Fitting a helical minibinder to a phage tail protein

How do you cover a patch of oily side chains when charged ones lie right beside it? This site on a phage major tail protein of the TP901-1 family mixes aromatic, aliphatic, acidic and basic residues across its strands and loops. A binder has to displace water from the nonpolar parts without stranding a charge that needs a partner.

The target sequence: MKIQRKYMAHYLNAAFTDPEASYVRLGRDLEEYAPELSANVEKKSNILGETSIVIDSYQKQGEVSPYYAEEGDPLFEKLQAILDGDLVLDDLKTDMVEVKLWGDEDGAYPAVKEECYIEIVSYGGDTTGYQIPFNVHYTGVKTKGTFDPSTKTFTAAG

The starting minibinder, 75 residues long: DEIDRMVDGMSPEEFGRFVERLLRDPKYREIVEFYADHYQVRLALYPSPEGRARAFRRFRRNIRRFYRRVKRAEQ

The predicted pose of the binder on its target:
């Protein structure tokens, strides 16, 4: 039997465009959050018929499904505001902090912050509760640093 | 400090019950969950008897430090 253990925690910034970050841990209900890289792969042939492969970009994306809405959760409040206001474009922009759970240096954990956009997939859910599943579209703008779980504070390196 | 003596004086079983109590209290739950996850990851990575003992000492230290911080903030 294979035993698997999550080695990373994911914190989504529920502040979006608000100035003070508000990190919410994703995924006690998620069995797995594993962002996918989708490479842009081009096949090019020269005039001699020789083929080459070019990878020139990635489209990194994660899926948060299910997400159960809870009263008083700042992430729920923001997702509902996006729905109620039909928000688009940069109003959907935030960041995700990925924390390495194998590290610990006196309460600060190695982490990477990455800029992303939130795409709400649906809303309503079922008899188990109100659900707002969403996708996370990463931009590739990354900052290395540390995360203090006791204050939910990201600190950029250098 | 009184809090340090209390936590460090607990048996492993007493400490387990203490952590369970903290997990039911909204003031502590989320951050104690993080430290519990960290503990489980270290147990998986370092399964020797020595590795397990170190993981437990780190877990107790993290819980003690966080509990003390919350209690002092209530002053």

All structures here are computed, so every effect on binding is a prediction rather than a measurement. In each round, a script makes replacements in the baseline, the best design so far.

Round 1 makes A36→G/V41→E in the binder's third helix. A36 has no steady target contact, while V41 rests against target Y7, L101 and W102. Does binding rise?

Prediction: No, it falls sharply, and the model finds no reliable way to dock the variant. Burying a charge among nonpolar side chains is a likely cost, though glycine may also loosen the helix.

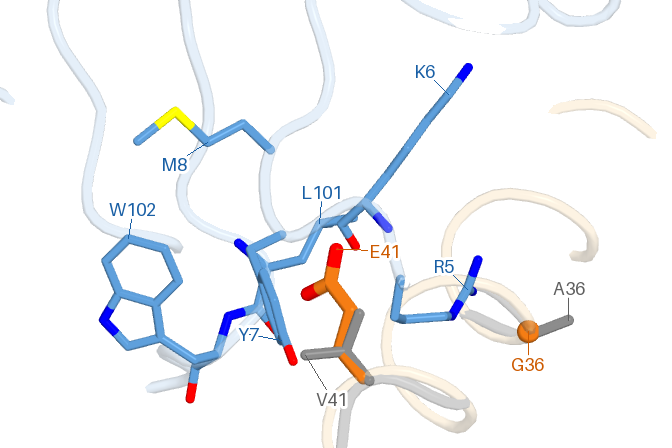
V41→E/A36→G laid onto the earlier pose near target Y7, L101 and W102, with old side chains gray, new ones orange and target residues blue. Only one of the repeated predictions is pictured each time, with dashes for its possible hydrogen bonds; a bond that most other predictions lack is treated as absent in the text.

Round 2 tries F34→I/Y35→W. Binder F34 nestles among target A9, Y11, V99, L101, Y109 and P149, and binder Y35 leans on that same proline. Does the variant bind less or more avidly than the baseline?

Prediction: Far less avidly, with no trustworthy pose. Isoleucine may fill the ring's space poorly, or tryptophan may be too bulky next door.

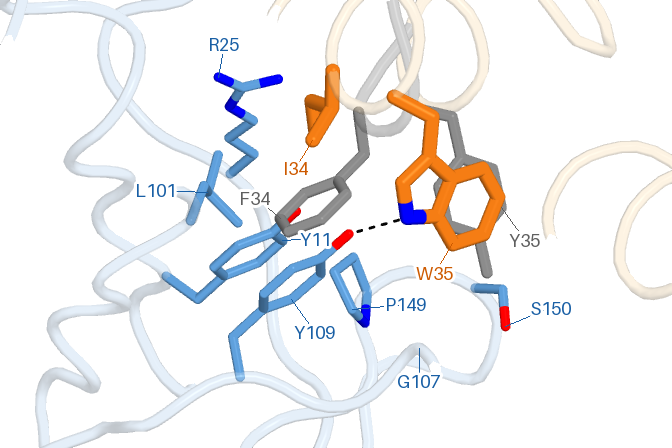
F34→I/Y35→W near target Y11, L101, Y109 and P149.

Round 3 makes L45→F, replacing a binder leucine that lies against target Y7 and W102. Would you regret ordering it?

Prediction: Probably; computed binding gets worse and the placement becomes uncertain. Both side chains are hydrophobic, which suggests that shape matters here and a rigid ring fits less well.

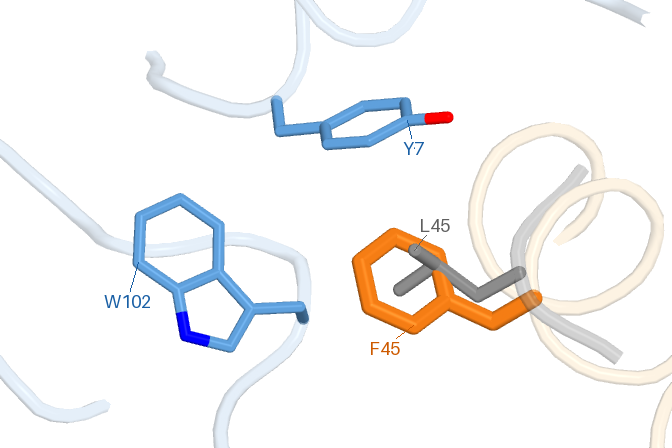
L45→F beside target Y7 and W102.

Round 4 combines F34→A/H38→M. Binder F34 occupies the hydrophobic patch around target Y11 and L101, while binder H38 touches and hydrogen-bonds to target Y109. Does this variant outperform the baseline?

Prediction: No, it underperforms badly and has no dependable pose. Alanine probably leaves a cavity, and methionine lacks histidine's polar ring, but the pairing hides which matters more.

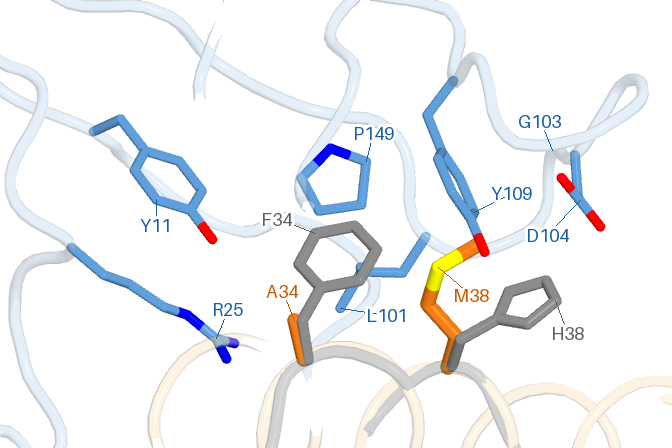
F34→A/H38→M laid onto the earlier pose, near target Y11, L101 and Y109.

Round 5 introduces I31→K/A44→P. Binder I31 contacts target P149 and S150, and binder A44 sits against target R5. Should this pair go into affinity maturation?

Prediction: No; it seems to undermine binding severely, leaving the docking unresolved. Proline tends to break helices, and lysine may be uncomfortable against the target's proline. Either could be responsible.

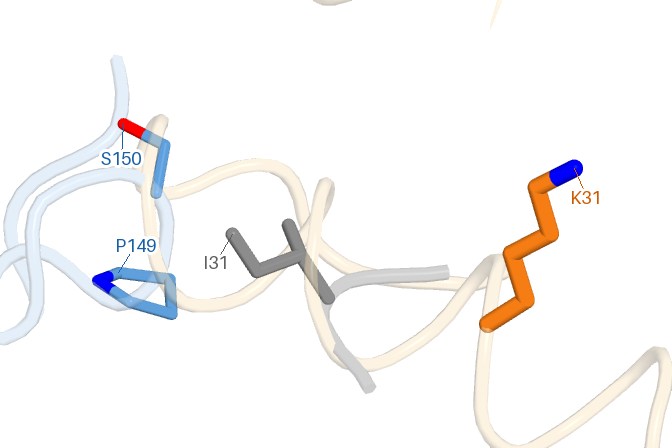
I31→K laid onto the earlier pose beside target P149 and S150.

Round 6 makes E33→A, at a binder glutamate that only grazes target R25 and R28. Does binding go up?

Prediction: No, it drops steeply, and no convincing pose emerges. Such faint contacts do not explain the loss, although longer-range attraction to the arginines might contribute.

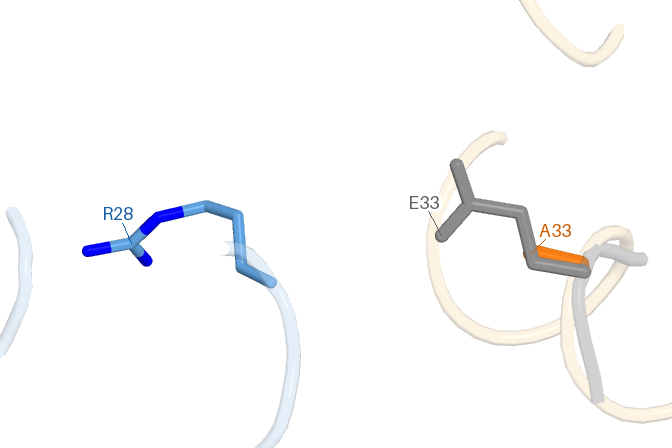
E33→A near target R28.

Round 7 tries Y35→F/R42→N. Binder Y35 rests on target P149, and binder R42 hydrogen-bonds to the backbone of target W102. Is the target bound less or more avidly?

Prediction: More avidly, and this becomes the baseline. Binder F35 keeps the proline contact, N42 just brushes target L101, and binder N62 gains a hydrogen bond to target Y109. Shedding a hydroxyl or a long charged side chain may let the helices settle better, but neither replacement is tested alone.

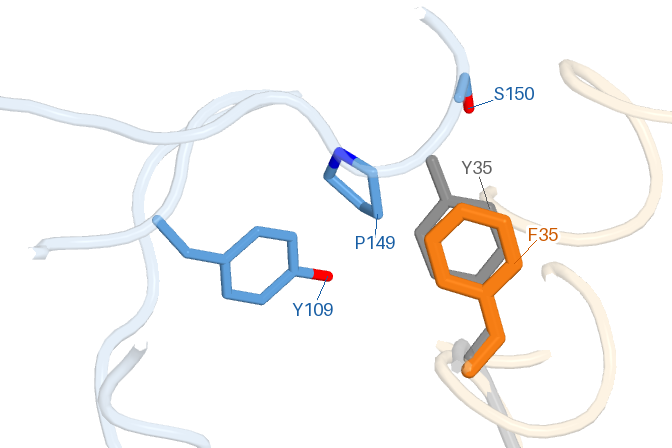
Y35→F with target Y109, P149 and S150.

Round 8 makes H38→S. In the current baseline, binder H38 lies against target Y109 and hydrogen-bonds to the backbone of target G103. Is this an order you would regret?

Prediction: No, it improves modelled binding and is carried forward. S38 touches target L101 and Y109, hydrogen-bonding to the leucine's backbone and to the tyrosine. Binder N42 now meets target W102, and binder R61 forms a salt bridge with target D106, although binder N62 loses its hydrogen bond. A small polar side chain plausibly allows a closer fit while still satisfying nearby polar groups.

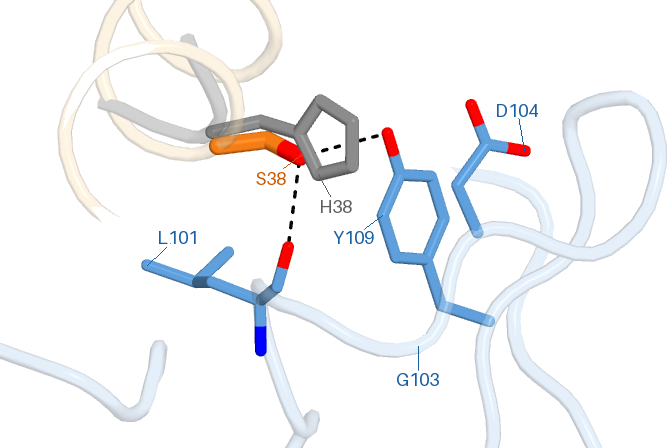
H38→S among target L101, G103, D104 and Y109.

Round 9 pairs I31→T/R69→L. Binder I31 sits on target P149 and S150, while binder R69, in the fourth helix, scarcely reaches target S150 and T151. Does the pair outperform the baseline?

Prediction: Yes, it does, and both replacements stay. T31 keeps contact with target P149 and adds a hydrogen bond to its backbone, while L69 remains peripheral. Binder R65 switches its salt bridge from target D106 to D148, binder F66 meets target S150, and binder N62 regains target Y109. Threonine's mix of methyl and hydroxyl may suit this loop, though its share of the gain is not isolated.

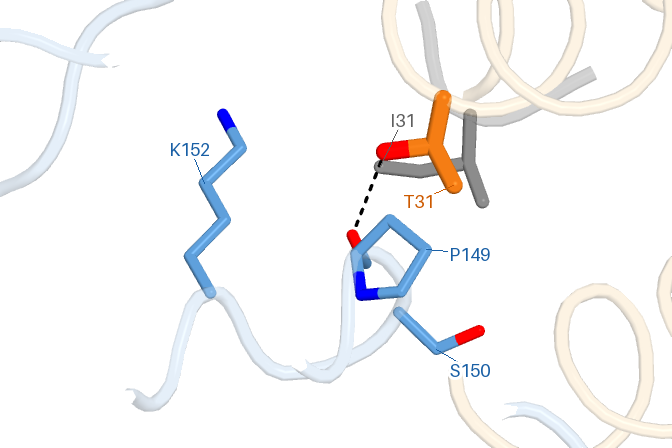
I31→T beside target P149, S150 and K152.

Round 10 makes F34→D/R65→V. Binder F34 still fills the hydrophobic patch, and binder R65 pairs with target D148. Do these belong in affinity maturation?

Prediction: No; they seem to weaken binding greatly, and the model cannot place the binder with confidence. Aspartate in an oily hollow is probably costly, and valine cannot keep the salt bridge.

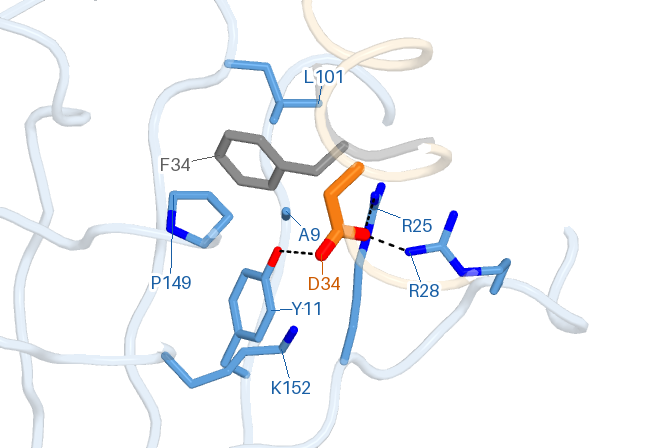
F34→D with target A9, Y11, L101 and P149.

Round 11 tries D37→N, at a binder aspartate that forms a salt bridge with target R25. Does binding rise?

Prediction: No, it stays about flat, so the baseline stands. N37 contacts target L101 instead, and binder R58 gains a hydrogen bond to the backbone of target D104. The salt bridge appears dispensable, or the new contacts offset its loss.

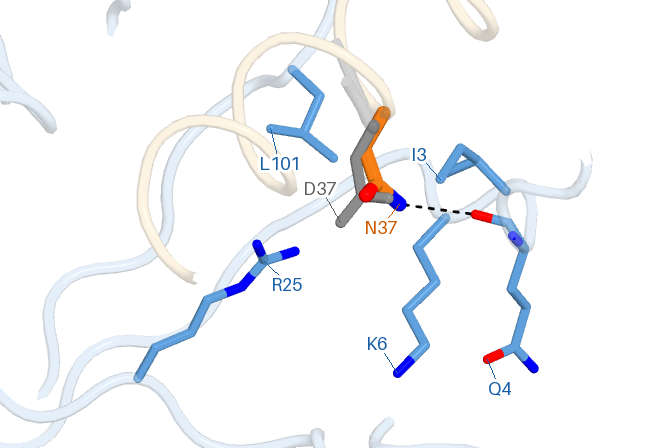
D37→N near target K6, R25 and L101.

Round 12 makes Q40→M, where the binder's glutamine only skims target R5. Does the variant bind less or more avidly?

Prediction: About equally avidly, and it is not kept. Methionine makes the same glancing contact, suggesting that this position lies too far out to matter much.

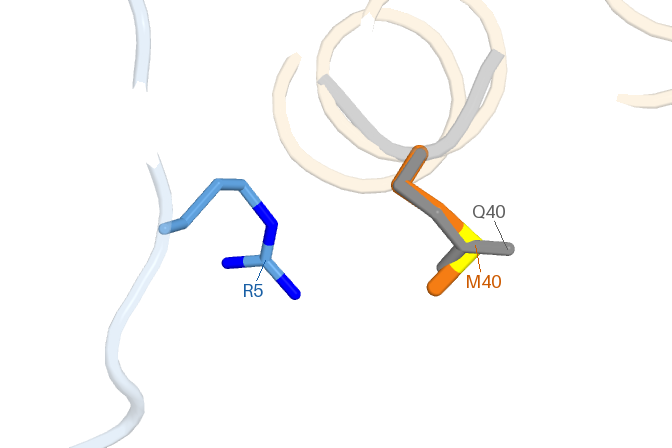
Q40→M near target R5.

Round 13 introduces E30→D. Binder E30 lies against target R25, hydrogen-bonds to its backbone and forms a salt bridge with target K152. Would you regret ordering this one?

Prediction: Not really; expected binding is essentially unchanged, and the baseline holds. The shorter D30 pairs with target R28 instead. Binder R65 returns from target D148 to D106, and binder N62 lets go of target Y109. With several basic residues nearby, one charge partner may serve as well as another.

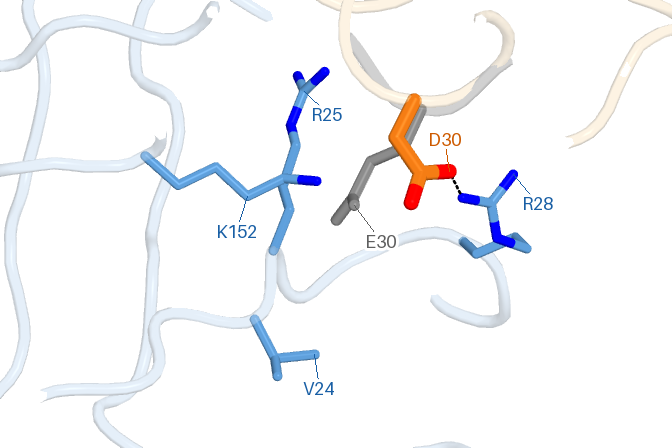
E30→D with target V24, R25, R28 and K152.

Round 14 combines E30→D/A44→E. Binder E30 engages target R25 and K152, and binder A44 touches target R5. Does the combination outperform the baseline?

Prediction: No, they perform alike, and neither replacement is adopted. D30 again finds target R28, while E44 adds a salt bridge to target R5 and a hydrogen bond to target Y7. Binder L69 reaches target S150, and binder N62 loses its bond to target Y109. The new polar contacts may only repay the cost of shedding water.

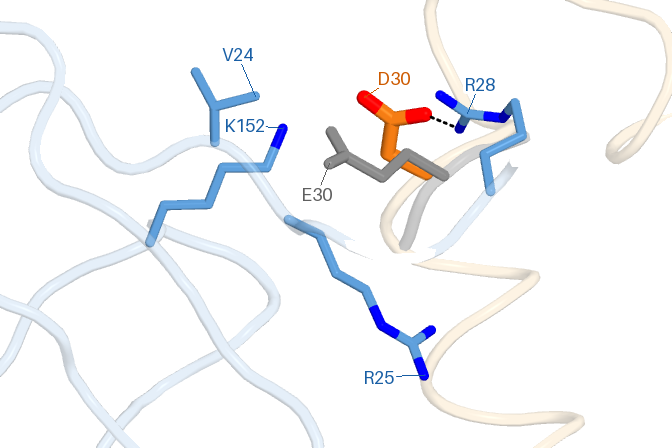
E30→D from this pair, near target R25, R28 and K152.

Round 15 makes F34→L/F35→L. Binder F34 spans the patch that includes target A9 and V99, and binder F35 covers target Y109 and P149. Should the leucines go into affinity maturation?

Prediction: No; they seem to undermine binding. L34 keeps much of the patch and touches target R25, but no longer reaches target A9 or V99, while L35 loses target P149. Polar contacts from the fourth helix also shift. Leucine probably cannot match the reach and flat face of a ring at one or both positions.

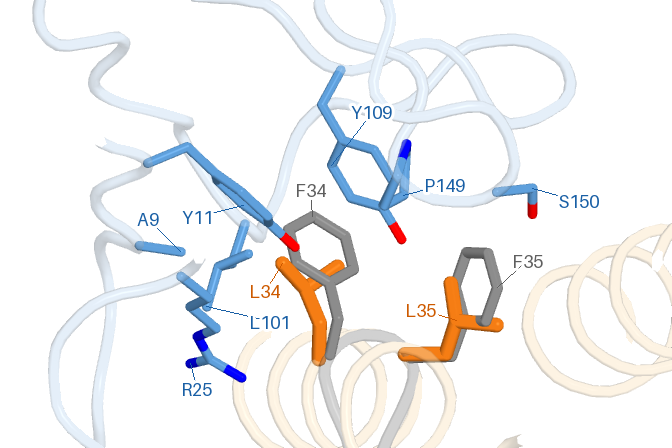
F34→L/F35→L among target A9, Y11, L101, Y109 and P149.

Round 16 tries E30→D/F66→H. Binder E30 contacts target R25 and K152, and binder F66 leans on target S150. Does binding increase?

Prediction: No, it stays roughly level, and the baseline is retained. D30 pairs with target R28, and H66 keeps the serine contact while adding a hydrogen bond to it. That bond may simply replace one to water.

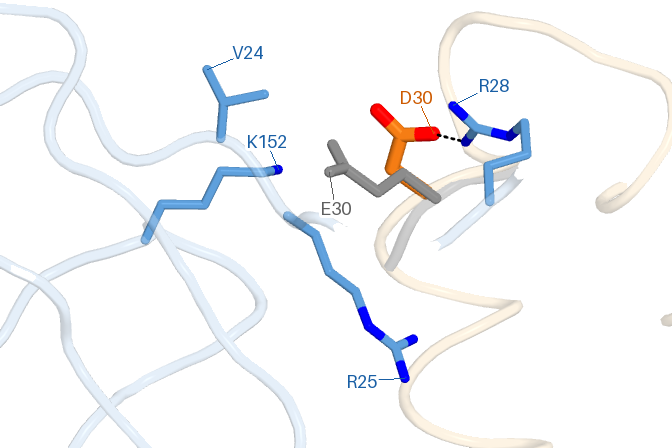
E30→D alongside target V24, R25, R28 and K152.

Round 17 makes A44→E alone, at the binder alanine resting on target R5. Is the target held less or more avidly?

Prediction: About equally avidly, so alanine stays. E44 touches target R5 and Y7, forming a salt bridge with the first and a hydrogen bond with the second, while binder T31 loses its packing against target P149. As in round 14, competition from water may cancel the benefit.

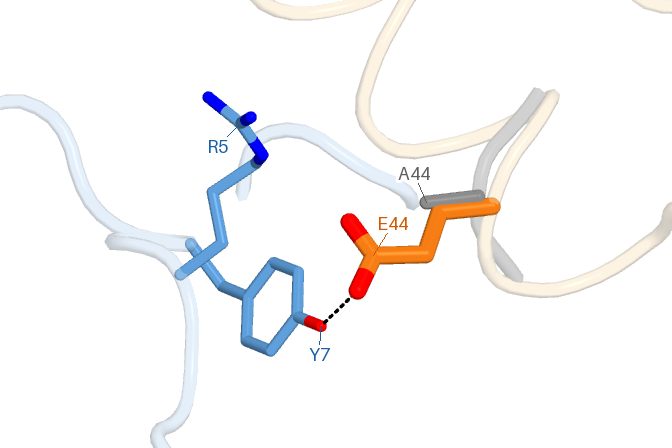
A44→E beside target R5 and Y7.

The best design is the one from round 9, carrying I31→T/Y35→F/H38→S/R42→N/R69→L. It is predicted to bind far better than the start, and its interface is modelled with confidence.

Its sequence: DEIDRMVDGMSPEEFGRFVERLLRDPKYRETVEFFADSYQVNLALYPSPEGRARAFRRFRRNIRRFYRLVKRAEQ

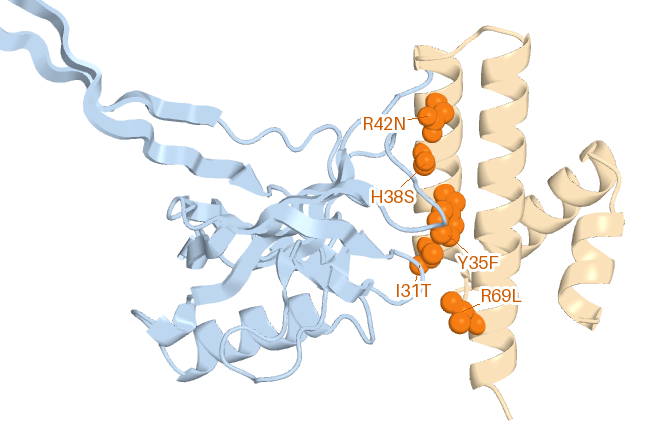
The whole final complex, with the target pale blue, the binder pale orange and side chains that differ from the start as orange spheres.

For this target, the predictions favor a hydrophobic stripe along the binder's third helix. Phenylalanine at 34 reaches into the patch formed by target A9, Y11, V99, L101, Y109 and P149, with a second phenylalanine beside it at 35. Binder V41 and L45 continue the stripe across target Y7 and W102. Every variant that replaces F34 fares worse, though each also carries another replacement.

Alongside that stripe, they favor compact polar side chains. Serine at binder position 38 is the clearest case, since it improves predicted binding on its own. Threonine at 31 and asparagine at 42 fit the theme, but each arrives in a pair. The fourth helix adds binder R61 and R65, which face target D104, D106 and D148.

The binder's positions 30, 37, 40, 44 and 66 tolerate some change, but extra hydrogen bonds or salt bridges there bring no clear predicted gain. The models argue against trimming binder E33 to alanine or enlarging L45 to phenylalanine. With less certainty, because the evidence comes from pairs, they also argue against a smaller side chain at 34, a charge at 31, 34 or 41, and glycine or proline within the third helix.